The target was a bacterial VapC family toxin from a type II toxin-antitoxin system.

Target sequence: MIVLDASAAIDYLVDGGERGDWVRERLPRGAGLAAPHVIDLEVVSGLRRLLACADVTRRQAENGLTDFGELHLTRYPMTIFLDRIWRLRTMLTPYDAAYVALGEALGSPLLTTDARLQAHGHRAAIVAFPG

Starting nanobody, numbered sequentially like the target: DVQLVESGGGSVQAGGSLRLSCAASGRKISHLTVAWFRQAPGKEREFVVAIRHTLDTTSYADSVKGRFTISVDNAKDTVYLQMNSLKPEDTAVYYCAARIGISTREETFDYWGLGTQVTVSS

Predicted structure:
């Protein structure tokens, strides 16, 4: 079981370069993927932003959404984590804290391409793109 | 950029076997979804089989299940299609296609080989 954050999901879906390839090499064969339900909106939002900035084409964004819909994720509601998310509020946004809280609860590593998730004061194992 | 080169096509009698190869360059095959499509004369191109790098899965069209097997040699960046128990209706041009995502919908593939002819006689 690996917790997949939105940054890693987006890079996996659309980045043909180093970050995307890094995620592709680390997605588990046979191990499950987990995420908070909010990942769905974060992926759509991230693709919209990349399109608006011309970092991806419309075709790439639409293919990315199709791929995301075919990715098997176990999605978790965040209600039972609200207390933990709140305790992390001084270090992480609630969106980032949701992934960390899930990783802590599942005892699972969190795969990310965003180095900010290596903040102190939590016990989630972070696997982050080094670059 | 990814370049795909098919080989292994030819003529065979019904019940025979052929093995197609698709050699990739420009990216590691392990970062790609690779599929075979085929187009018979006068028909639309159709899905045959795919292998998806991150899902560690293969999927086969119903018409070829149990007869065709896809495999990968990562060291050679090559995908193989073993075709057994061939039928005249398998006669087509076979195209190797690749993409970096996971969908096997034909329209999502960015890289295409030129195709290799397979002819199965009665």

Every structure here was computed, and every effect was estimated from those predicted complexes rather than measured.

The first variant, H31Y/I100K/G101Y, was predicted to strongly destabilize the complex relative to the starting nanobody. H31 in CDR1 had hydrogen-bonded to the target's D21 and E25, while I100 in CDR3 rested against its R24. Lysine may have been repelled by that arginine, but the model could not place the variant reliably, leaving the cause open.

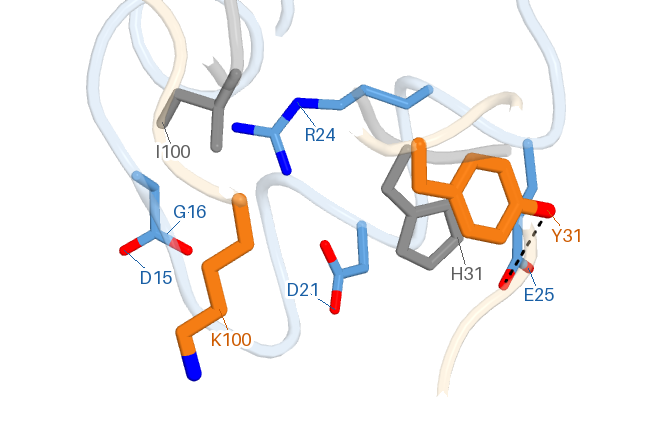
H31Y/I100K near the target's D21, R24 and E25, with old side chains gray, new ones orange and target residues blue. The close-ups each come from a single predicted structure, whose polar contacts are dashed; some don't hold up in repeat predictions, and the text doesn't count them.

I102V/T108M, both in CDR3, was predicted to stabilize the complex and became the current lead. Valine gave up the target's L71 but kept the packing against Y12, D67 and E70 and the backbone hydrogen bond to D67. The longer methionine reached the target's T66 as well as N63. Binder K28 and R105 also gained salt bridges to the target's E25 and E70, respectively. Either mutation could have been responsible.

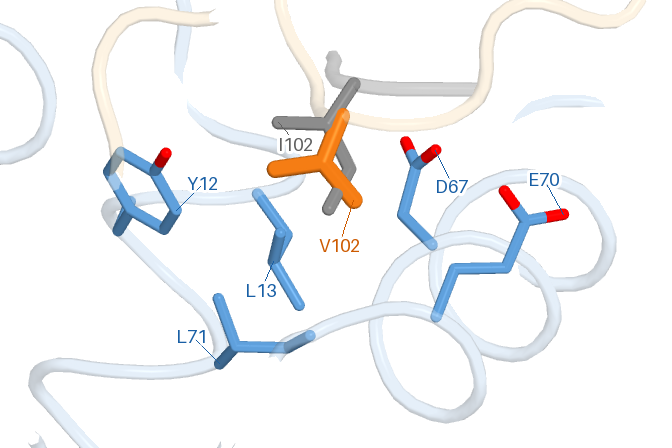
I102V beside the target's Y12, D67, E70 and L71.

With R27N/I29Y in CDR1, the prediction was a much less stable complex. R27 had hydrogen-bonded to the backbone of the target's G16 and formed a salt bridge with D21. Asparagine, shorter and neutral, held no lasting contact, and neither did the new tyrosine. Binder K28 lost its salt bridge too, suggesting that the loop's grip had loosened.

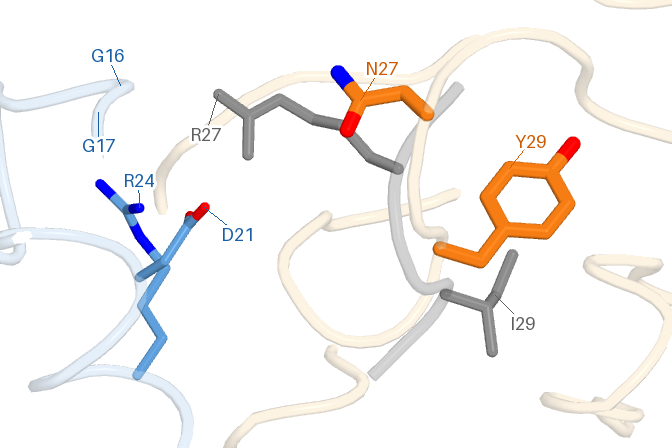
R27N/I29Y near the target's G16, D21 and R24.

R27E/R52Y was also predicted to destabilize the complex severely, and yielded no dependable binding geometry. Glutamate put a negative charge where arginine had paired with the target's D21, a plausible source of repulsion. R52 in CDR2 had made a backbone hydrogen bond with the target's R29, and its replacement may also have mattered.

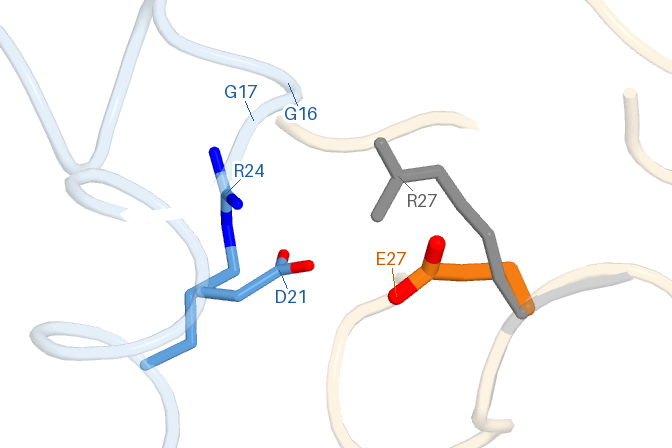
R27E overlaid on the earlier design's pose, near the target's G16, D21 and R24.

I51V/V102L/R105S destabilized the predicted complex. Position 51 hardly met the target, and leucine at 102 kept valine's contacts while adding the target's L71. Serine, however, replaced neither R105's packing on the target's T66 nor its salt bridge to E70, and binder S103 lost its hydrogen bond to E70 as well. That weakened hold seemed the likeliest explanation.

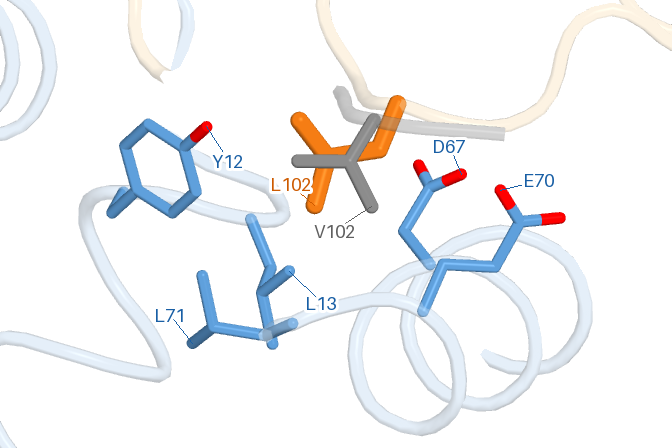
V102L beside the target's Y12, D67, E70 and L71.

A more stable complex was predicted for D56G/I100L/T104V, which took over as the current lead. Leucine settled against the target's R24, which isoleucine had only brushed in the previous lead, while positions 56 and 104 stayed peripheral. In CDR2, H53 gained a hydrogen bond to the target's R29 and L55 reached L71, although packing on Y12 by H53 and T54 was lost. Glycine's flexibility may have let that loop shift.

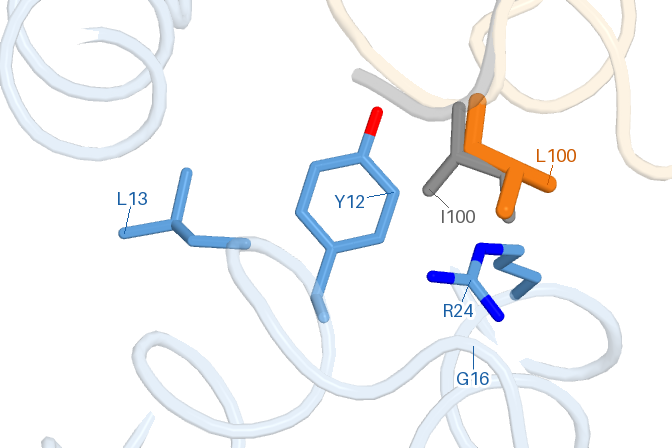
I100L near the target's Y12, L13, G16 and R24.

L55I/M108R was predicted to destabilize the complex sharply. L55 had nestled against the target's L27 and L71, whereas isoleucine, which branches closer to the backbone, only grazed the surface. Arginine at 108 hydrogen-bonded to the target's N63 and T66 but no longer packed on T66, and binder R105 lost its salt bridge. The new polar contacts apparently did not make up for these losses.

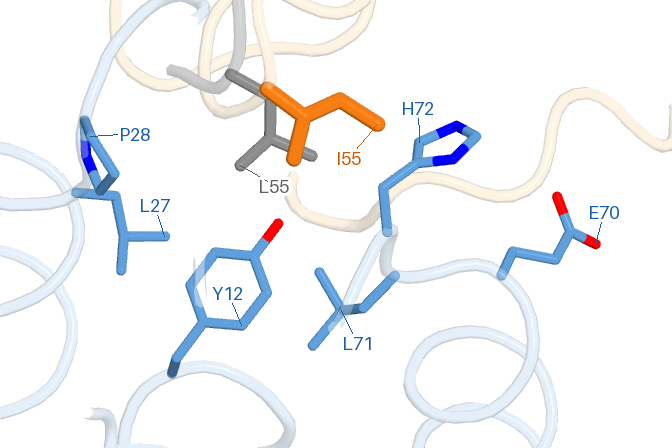
L55I near the target's Y12, L27 and L71.

R52V/H53N/L100I was predicted to stabilize the complex and was carried forward as the current lead. Position 52 barely engaged the target before or after. Asparagine kept only the backbone hydrogen bond among histidine's contacts with the target's R29, and position 100 returned to a lightly touching isoleucine. Binder T54 recovered its hydrogen bond and packing with the target's Y12, but other contacts disappeared, including the bridge from binder R27 to target D21. The contacts did not clearly explain the gain.

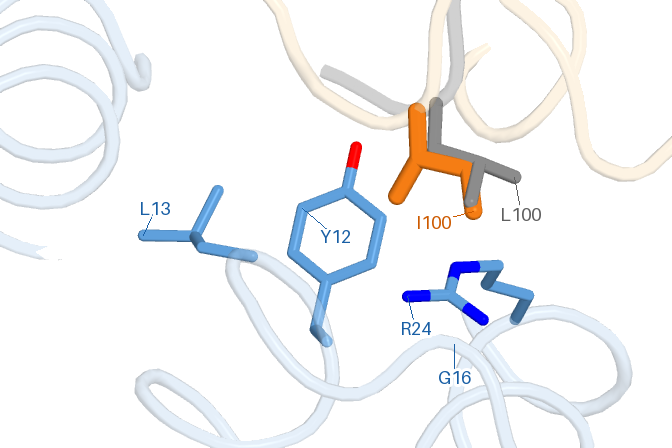
L100I near the target's Y12, L13, G16 and R24.

For S30G/S103T/R105K, predicted stability fell. Position 30 remained marginal. Threonine at 103 hydrogen-bonded to the target's D67 instead of E70, and lysine, despite its positive charge, kept neither of R105's contacts with the target's T66 and E70. Binder V102 also drew away from E70, and L55 from the target's L27 and G30. Arginine's longer reach and broad charged tip may have suited this spot better.

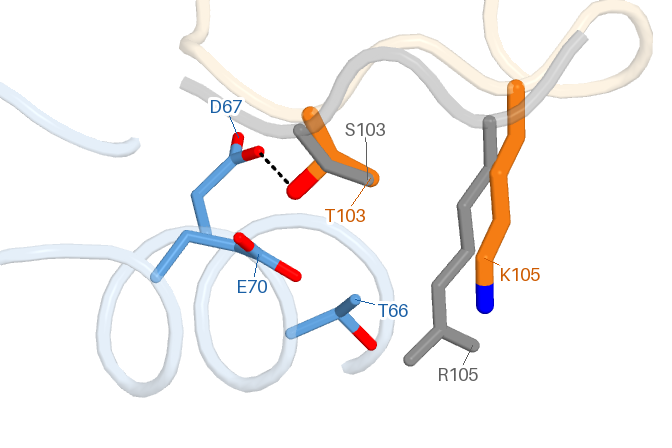
S103T/R105K beside the target's T66, D67 and E70.

N53Y/I100T/G101L was predicted to destabilize the complex greatly, with no trustworthy placement of the nanobody. N53 had bonded through the backbone with the target's R29, and G101 had lain just beside its D67. Both replacements of G101 tried so far added bulk and could have crowded the loop, though each came with other mutations.

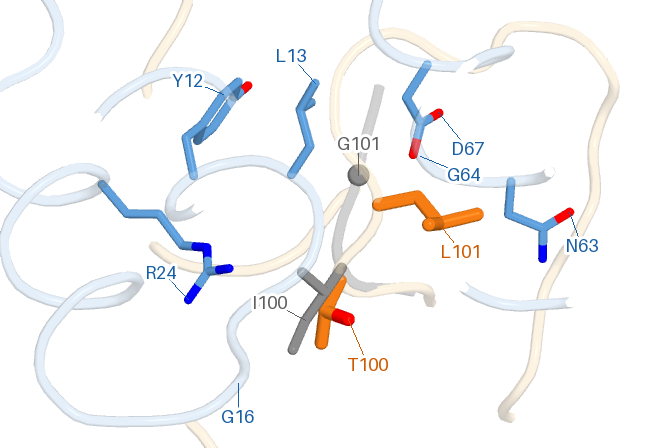
I100T/G101L overlaid on the earlier design's pose, near the target's Y12, R24, N63 and D67.

R27L/L55D/R99K brought a large predicted destabilization and left the binding mode uncertain. Leucine could not supply R27's side-chain hydrogen bond to the target's G16, and aspartate put a charge where L55 had packed against the target's hydrophobic L27. Lysine kept the charge of R99 in CDR3, but whether it could preserve the salt bridge to the target's D67 was unknown.

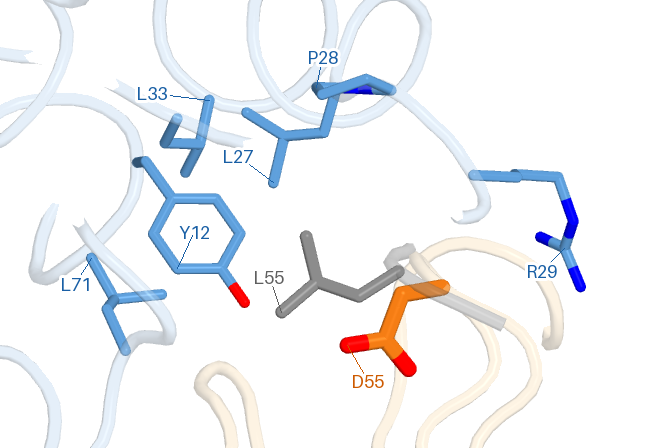
L55D near the target's Y12, L27, R29 and L71.

The model predicted that R99F/S103D would heavily destabilize the complex, and again found no convincing arrangement. Phenylalanine removed the positive partner of the target's D67, while aspartate placed a negative charge where serine had hydrogen-bonded to D67 and E70. Both changes looked poorly matched to this acidic stretch of helix.

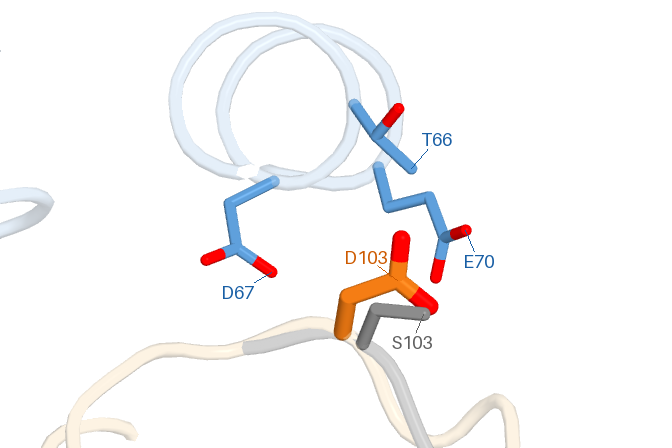
S103D overlaid on the earlier design's pose, beside the target's T66, D67 and E70.

L55I/R99I/S103V likewise made the predicted complex far less stable, with no reliable structure to inspect. Hydrophobic side chains could not reproduce R99's salt bridge to the target's D67 or the bond from S103's hydroxyl to E70. Isoleucine at 55 had already packed poorly in an earlier variant, so all three mutations were suspects.

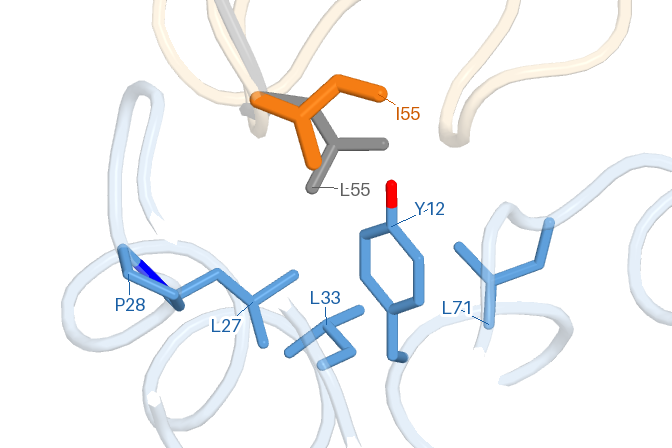
L55I overlaid on the earlier design's pose, near the target's Y12, L27 and L71.

V102Y/R105L, in CDR3, was predicted to destabilize the complex substantially. Tyrosine kept the backbone bond to the target's D67 and reached L71, but lost valine's packing against Y12, perhaps because the ring was too large to sit in the same way. Leucine at 105 gave up the target's T66 and could form no salt bridge with E70.

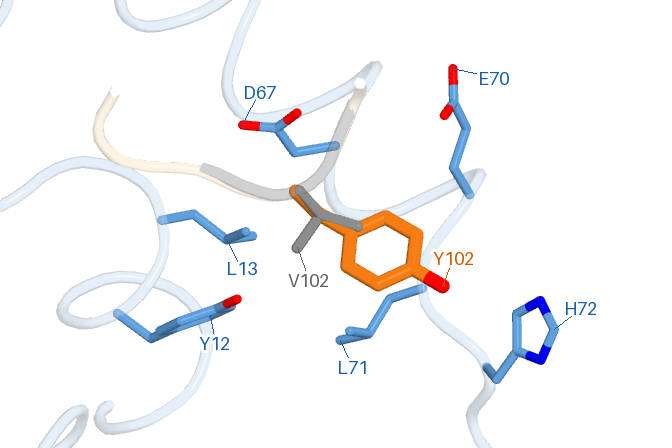
V102Y beside the target's Y12, D67, E70 and L71.

G56L/I100T lowered the predicted stability. Leucine added packing on the target's R29, but threonine only skimmed R24, where isoleucine had also lightly touched Y12, L13, G16 and D67. Binder H31 lost its hydrogen bond to the target's D21, even as R27 regained its salt bridge there. Isoleucine's faint contacts may have added up to useful coverage.

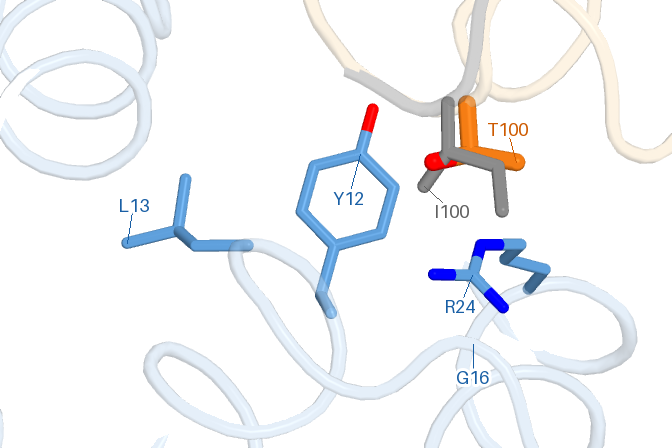
I100T near the target's Y12, L13, G16 and R24.

S30Y/G56D/I100A was predicted to destabilize the complex as well. Tyrosine gained packing on the target's E25 and R29 and a hydrogen bond to R29, which aspartate also leaned against. Yet alanine covered less surface than isoleucine, and binder R27 and L55 lost their hydrogen bonds to the target's G16 and G30, respectively. Extra contact with R29 seemingly did not compensate.

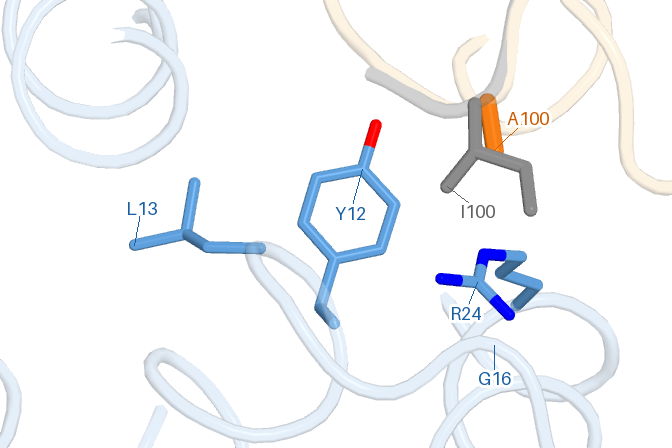
I100A near the target's Y12, L13, G16 and R24.

The best design overall therefore carried R52V/H53N/D56G/I102V/T104V/T108M. It was predicted to form a much more stable complex than the starting nanobody, with a confidently modelled interface.

Final sequence: DVQLVESGGGSVQAGGSLRLSCAASGRKISHLTVAWFRQAPGKEREFVVAIVNTLGTTSYADSVKGRFTISVDNAKDTVYLQMNSLKPEDTAVYYCAARIGVSVREEMFDYWGLGTQVTVSS

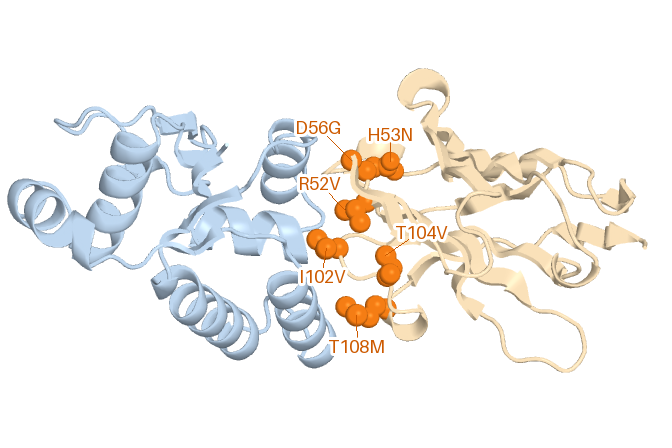
The final complex, with the target pale blue, the binder pale orange and side chains that differ from the start as orange spheres.

Because mutations always came in groups, the preferences of single positions remained inferences. The predictions favored a CDR3 that met the target's acidic helix with arginines: R99 for the target's D67 and R105 for its E70, with a small hydroxyl at S103 also bonding to E70. Binder V102 supplied compact packing against the target's Y12, M108 covered its N63 and T66, and E107 and D110 held its R59.

In CDR1, the favored designs kept R27 against the target's G16, K28 paired with its E25, and H31 bonded to its D21 and E25. In CDR2, they used T54 against the target's Y12, leucine at 55 against its L27, and backbone hydrogen bonds with its R29 and G30. Isoleucine or leucine suited binder position 100, and glycine suited 56 and 101.

The predictions disfavored variants that replaced the binder's R27, R99 or R105, even with lysine at the latter two, or that put acidic side chains beside the target's D21, D67 or E70. They also went against those that added bulk at 101 or 102, shrank 100, or swapped out leucine at 55.